Side-chain recognition between a helical minibinder and a ferroxidase

The target was a ferroxidase from Alphaproteobacteria, possibly one domain of the full protein: MSLDESQFHEIADTFLDELFDHLDEQIGDRADVDMEDGILNVELDAGGTYIINKHAPNKQIWLASPKSGASHYEYKDERWIGTRDGADLQNRLAEELNVTLS

The starting binder had 63 residues: MSEEEILEEIEEIFDEISDDLALLFLELLKKSRNKEIRKRLIRAYIEIVKKLDKIEMEVMEEQ

In silico complex, binder last:
């Protein structure tokens, strides 16, 4: 069937954990990368804060970016795809933060 | 208005509240120079998000 709540949490939590590890490894010297209660936040030394969290009611991941604002992502074809613009979440983060993600 | 349309409107209102909250918190964080205050703001935001998600799920489960 479609993605159920348990599957969503497993997939989203895995994604956020891997994202945390990759960001901490790659930009931990220029940002404070922290995870609390399944919510990822990135405080850039140069200024600006990213917040990335699950939105369980819609089975989405939500991004609050100091550069691009608020955006919502649903899981499609093993990727997190923007519901409003079709953008790939990992690609957006990679471009905005100057990192290489999976 | 059908029940489906009412639930969609409620969901959109929750989404708008949550979007506005996130952007306003980012503005607060940008204007806060004290790191300890910023950490407390992030924790407050996390608690608010958790409560909003919980009540939204309860409302959407109501038939």
């Amino acid at each position: 069937m479609s993605l159920d709540e348990s599957q969503f949490h497993e997939i989203a939590d895995t994604f956020l954990d891997e994202l945390f590890d990759h960001l901490d490894e790659q930009i931990g010297d220029r940002a404070d990368v922290d995870m609390e209660d399944g919510i990822l936040n990135v405080e850039l030394d140069a200024g600006g804060t990213y917040i990335i969290n699950k939105h369980a009611p819609n089975k989405q991941i939500w991004l609050a970016s100091p550069k691009s604002g608020a955006s919502h992502y649903e899981y499609k074809d093993e990727r997190w795809i923007g519901t409003r613009d079709g953008a790939d979440l990992q690609n957006r983060l990679a471009e905005e933060l100057n990192v290489t993600l999976s | 208005m059908s029940e489906e349309e009412i639930l969609e409107e409620i969901e959109e209102i929750f989404d708008e509240i949550s979007d506005d909250l996130a952007l306003l918190f980012l503005e607060l964080l940008k204007k806060s120079r004290n790191k300890e205050i910023r950490k407390r703001l992030i924790r407050a935001y996390i608690e608010i998000v958790k409560k909003l998600d919980k009540i939204e799920m309860e409302v959407m489960e109501e038939q």

The site lay mainly across the target's strands, where nonpolar I39, I51, W62 and A64 were accompanied by acidic D32, E36, D37 and E43. Helical P57 and N58 and loop residues such as P66 and R84 completed it. The binder addressed this surface with two helices. All structures and binding effects described here were computed, and experiments would be needed to confirm them. Each step was compared with the reference, the best design up to that point.

The first step combined A22->M, K39->W and I42->F, and predicted affinity fell sharply. Binder A22 had only grazed target A64, whereas methionine reached I51, W62, L63 and A64. Tryptophan gave up the salt bridge to target D32 and found no steady partner, while phenylalanine lay against target I39 and N41. Binder E11 also lost its hydrogen bond to target N58. The added bulk may have disturbed the fit, and the starting design remained the reference.

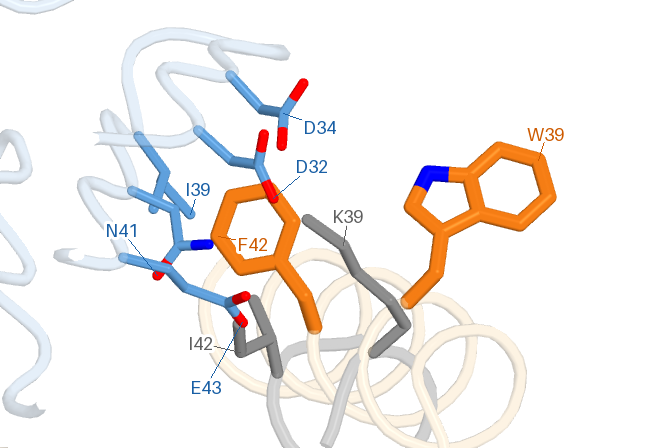
Binder I42->F and K39->W near target D32, I39, N41 and E43, with old side chains gray, new ones orange and target residues blue. These views use one predicted model apiece and draw its polar contacts as dashes; only those that persist from model to model count as bonds in the text.

The pair I42->M and K51->E was predicted to strengthen binding. On the second helix, isoleucine had rested against target N41 and E43; flexible methionine kept N41 and exchanged the acid for I51, a more suitable nonpolar partner. Binder position 51 made no steady contact in either form, so methionine was the likelier cause, although it was not tested alone. Both changes entered the reference.

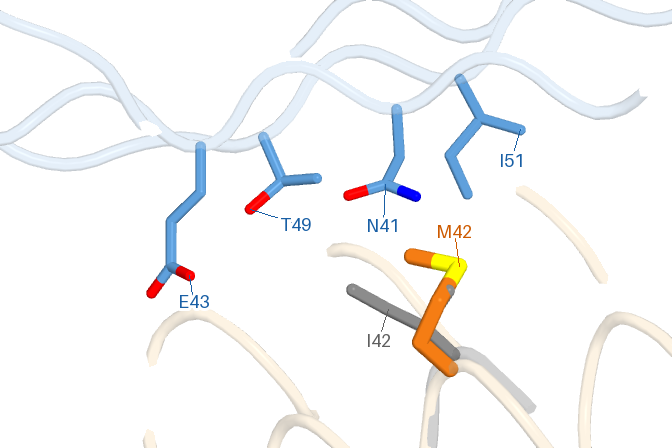
Binder I42->M among target N41, E43, T49 and I51.

M57->F left predicted affinity essentially unchanged. Near the end of the second helix, the ring kept methionine's contact with target P57 and added A56, but this brought no evident benefit and was not retained.

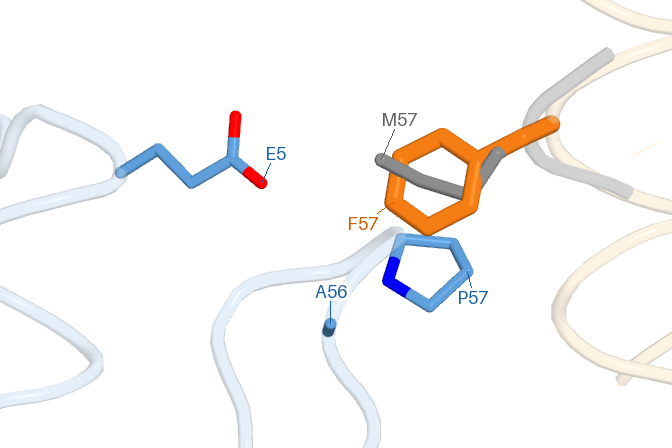
Binder M57->F beside target E5, A56 and P57.

Together, A22->D, R43->L and K50->W made a much poorer predicted binder, with no reliable bound arrangement. The changes removed the groups that had formed salt bridges to target E36 and D37, and put a charge where alanine had faced target A64. Any of these could have been costly.

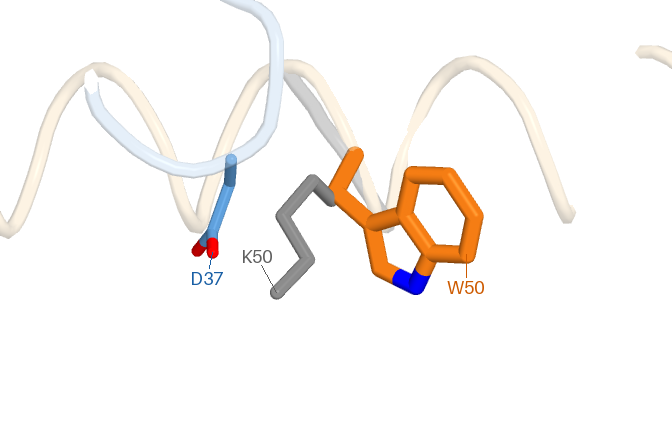
Binder K50->W near target D37, with the variant laid onto the earlier design's pose.

With L26->I, L29->I and K30->D, all on the first helix, predicted affinity rose. Binder I26 kept leucine's contacts with target T49, I51, A64 and S65 and added P66, while I29 loosened its hold on T49. Binder K30 had lacked a steady partner, but aspartate formed a hydrogen bond to the backbone of target G48. The wider packing and new bond plausibly outweighed the loosening, and all three changes were carried forward.

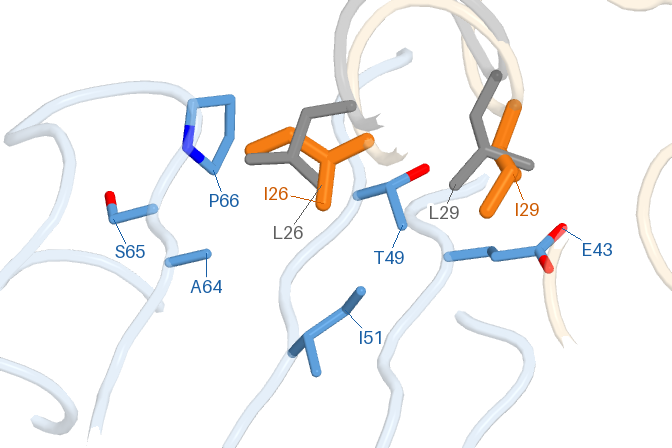
Binder L26->I and L29->I facing target E43, T49, I51, A64, S65 and P66.

E56->A was predicted to weaken binding. The binder's glutamate had lain against target P57, which alanine could scarcely reach. A salt bridge gained between binder K39 and target D32 did not compensate, suggesting that the longer side chain was useful here. Glutamate stayed.

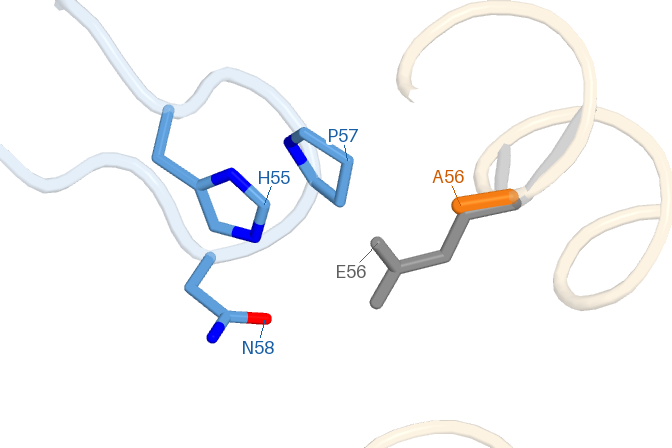
Binder E56->A near target H55, P57 and N58.

Predicted affinity decreased greatly with E11->D, R38->I and M42->S. The shorter acid lost the hydrogen bond to target N58, and isoleucine could not replace arginine's salt bridge to target E43. Serine formed a hydrogen bond to target N41 but abandoned I51. The binder shifted, and its D15 lost contact with target H55, N58 and W62. The variant was set aside with no single cause identified.

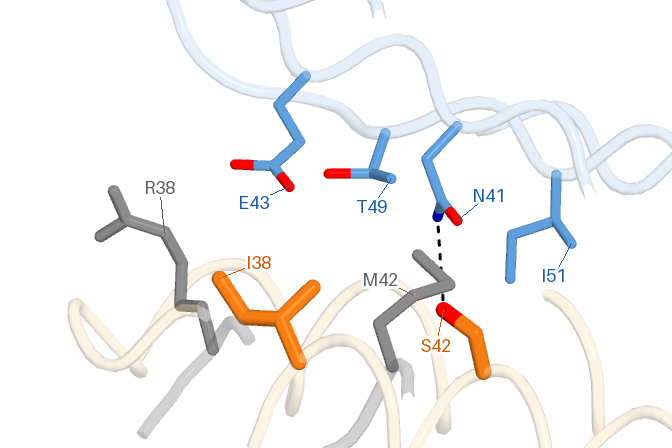
Binder M42->S and R38->I opposite target N41, E43, T49 and I51.

The step combining A22->L, D30->N and D53->N was expected to reduce affinity substantially. Leucine reached target I51 and A64, while neighboring binder I26 lost A64, perhaps through crowding. Binder N30 moved its hydrogen bonding from target G48 to T49, and binder N53 stayed against target P57 but lost aspartate's bond to H55. None of these changes was kept.

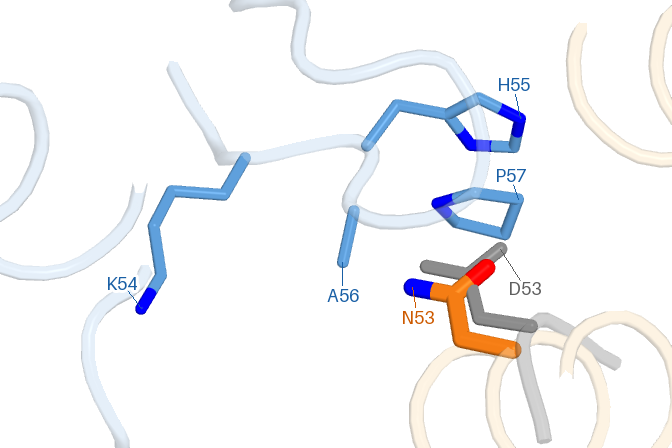
Binder D53->N beside target K54, H55, A56 and P57.

D30->E with R38->I gave a far poorer predicted binder. Glutamate preserved the bond to the backbone of target G48 and also touched G47, though binder I26 lost target S65. Isoleucine again removed the salt bridge to target E43. Its presence in two large declines implicated the loss of arginine without proving it, and the reference stood.

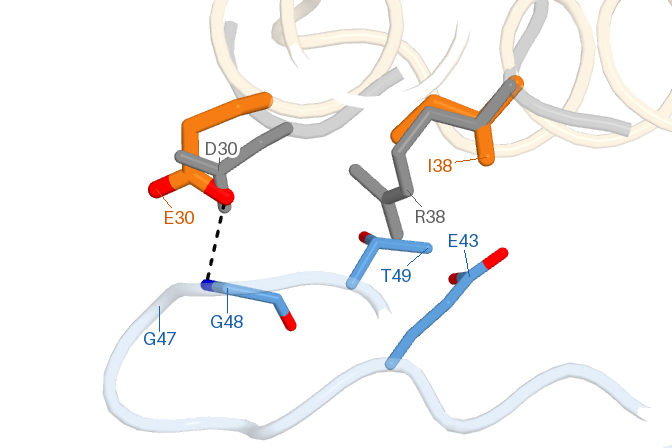
Binder D30->E and R38->I near target E43, G47, G48 and T49.

After I29->E and E56->Q, predicted affinity fell. Glutamine maintained the contact with target P57, but binder E29 placed a negative charge near target E43, which isoleucine had only brushed. Repulsion was a reasonable explanation, although the loss of charge at binder position 56 could also have mattered. The pair was dropped.

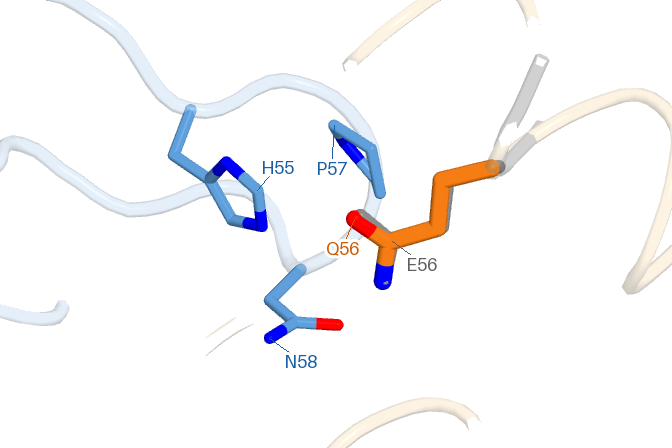
Binder E56->Q near target H55, P57 and N58.

D15->E and A22->V had little net effect on predicted binding. The longer acid stayed against target W62, trading hydrogen bonds with H55 and N58 for one with H72 and a salt bridge to R84. Valine contacted target I51 and A64, so a modest enlargement of binder position 22 was tolerated in this pairing. Neither change was adopted.

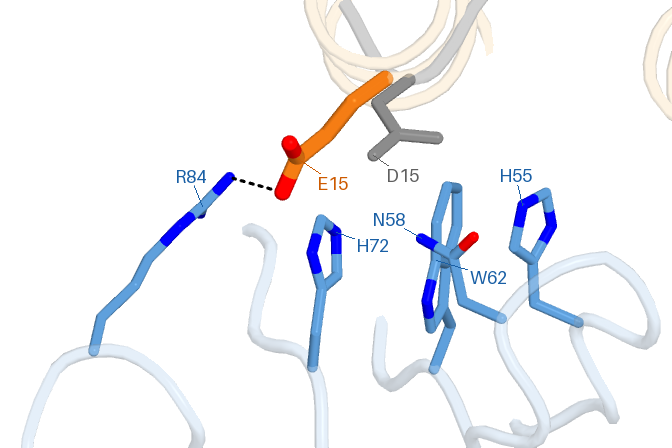
Binder D15->E among target H55, N58, W62, H72 and R84.

Predicted affinity also held steady with E11->K, K35->R and R43->Q. Lysine still formed a hydrogen bond to target N58, whose amide can both donate and accept, and arginine preserved the salt bridge to target D32. Glutamine lost the bridge to target E36, which therefore appeared dispensable in this combination. The reference was unaltered.

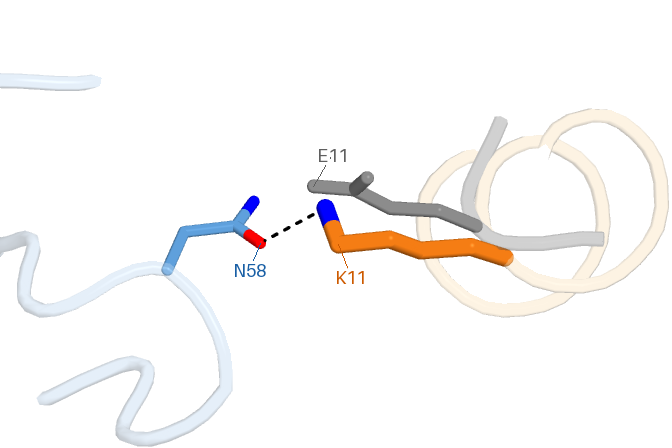
Binder E11->K beside target N58.

I46->T was predicted to bind about as well as the reference and was not kept. Threonine, also branched but smaller and more polar, retained target D37 and I39 while losing E36. Binder M42 gained contact with I39, possibly helping to compensate.

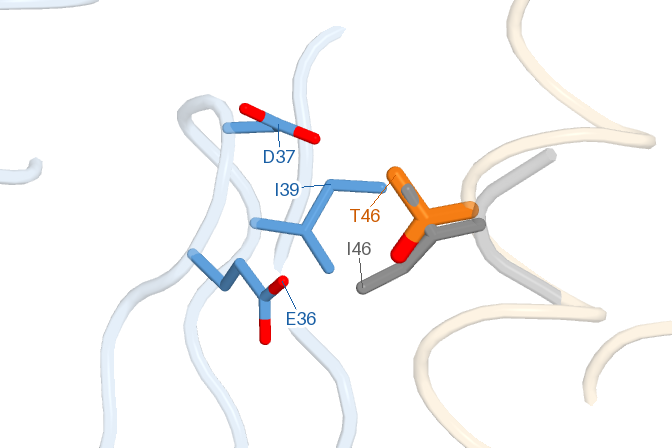
Binder I46->T facing target E36, D37 and I39.

D19->G with K50->S left predicted affinity about level. Glycine surrendered a hydrogen bond to target H72 and a salt bridge to R84, and serine lost the bridge to target D37. The binder shifted, however, and its D15 took over R84 while leaving H55, N58 and W62. This rearrangement may have absorbed the losses. The changes were not carried forward.

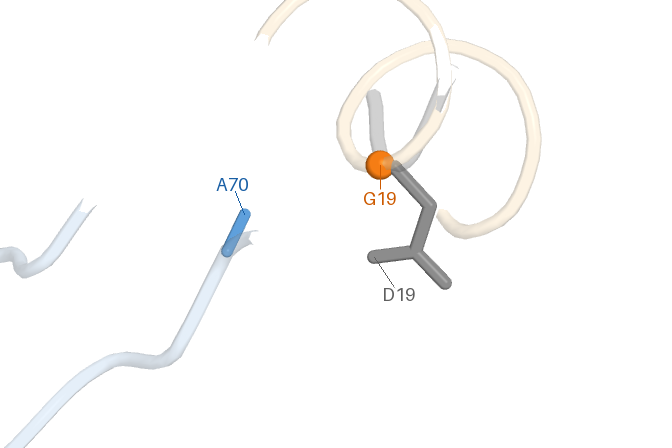
Binder D19->G near target A70, with the old binder laid onto the new pose.

L23->W and Y45->D were predicted to weaken binding severely, and no dependable complex emerged. Binder L23 had fitted against target A64, G69 and A70, and Y45 had covered target I51. An oversized ring at the former patch or a charge at the latter could explain the decline. Both changes were discarded.

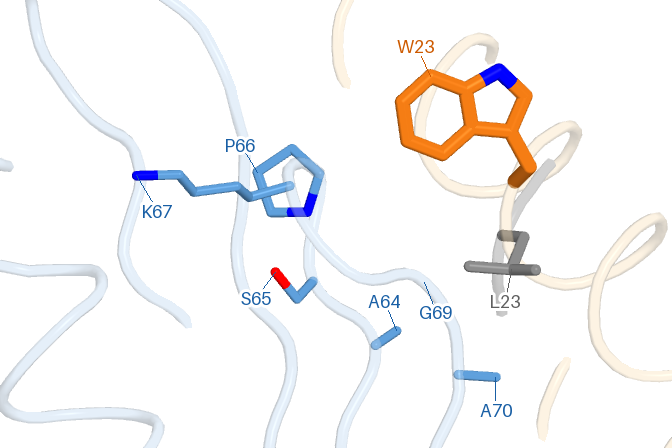
Binder L23->W near target A64, P66, G69 and A70.

E11->R made no appreciable difference to predicted affinity and was not retained. Arginine kept the hydrogen bond to target N58 and added one to the backbone of P57. As with lysine, reversing the charge was tolerated by a side chain that still reached N58.

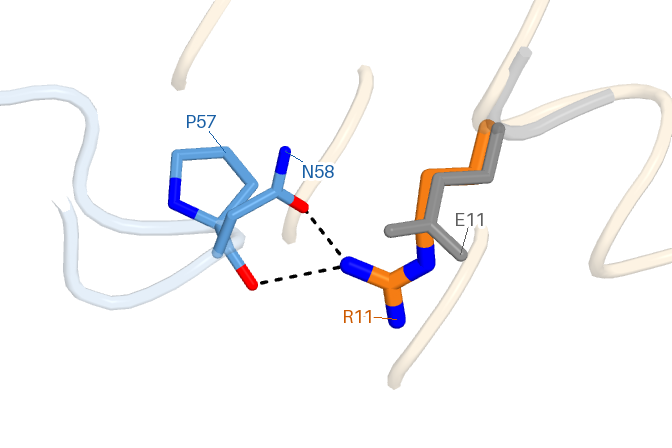
Binder E11->R beside target P57 and N58.

S18->G was expected to enhance affinity. Serine on the first helix had packed against target W62, which glycine hardly touched. Binder D15 gained contact with target H72 but lost its bonds to H55 and N58, and binder D30 settled against target G48. Removing the side chain may have eased the helix's fit over the indole ring, though the contacts alone did not explain the gain. This design became the reference.

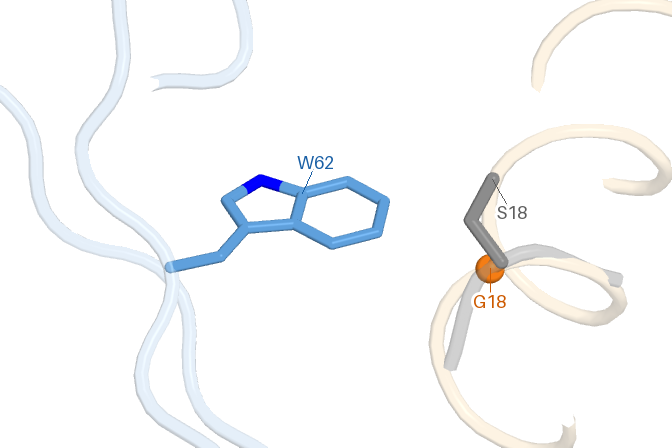
Binder S18->G over target W62.

With A22->W, I29->R and E56->Y, predicted affinity dropped steeply and the binder could not be placed with confidence. Tryptophan demanded far more room near target A64 than alanine had, arginine replaced a light contact with target E43 and T49, and tyrosine displaced the glutamate that had engaged target H55 and P57. Crowding was plausible but unconfirmed, and the reference was kept.

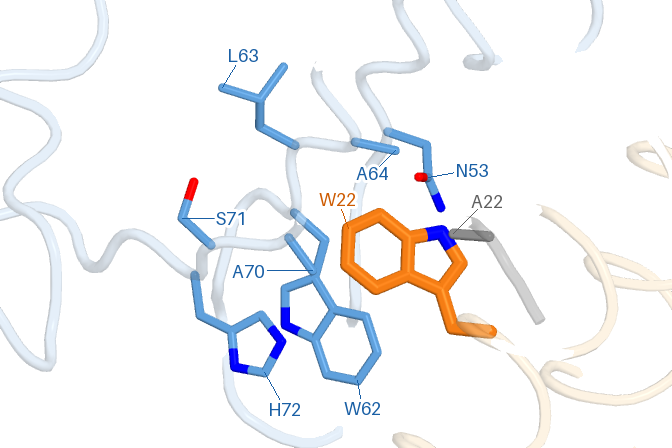
Binder A22->W near target N53, W62, A64, A70 and H72.

The best design carried S18->G, L26->I, L29->I, K30->D, I42->M and K51->E. It was a much better predicted binder than the start, with a confidently modelled interface: MSEEEILEEIEEIFDEIGDDLALLFIELIDKSRNKEIRKRLMRAYIEIVKELDKIEMEVMEEQ

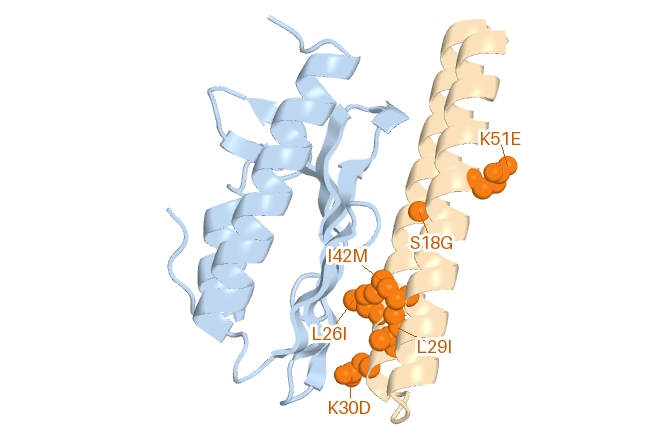
The final complex, with the target pale blue, the binder pale orange and side chains that differ from the start as orange spheres.

The predictions favored a nonpolar center, with binder I26, M42 and Y45 around target I51 and binder L23 against target G69 and A70. They favored small residues nearby: glycine at binder position 18, over target W62, and alanine or valine at 22. Around this center, the preferred arrangement had binder D30 bonded to the backbone of target G48, R38 paired with target E43, and D53 and E56 beside target H55 and P57. A long polar residue of either charge at binder position 11 suited target N58, while positions 15, 19, 35, 43, 46, 50 and 57 allowed some variation.

The predictions disfavored alanine at binder position 56. On the less certain evidence of combined changes, they also argued against bulk at 22 or 23, an acid at 22, 29 or 45, and the loss of arginine at 38. Additional contacts alone did not ensure higher predicted affinity.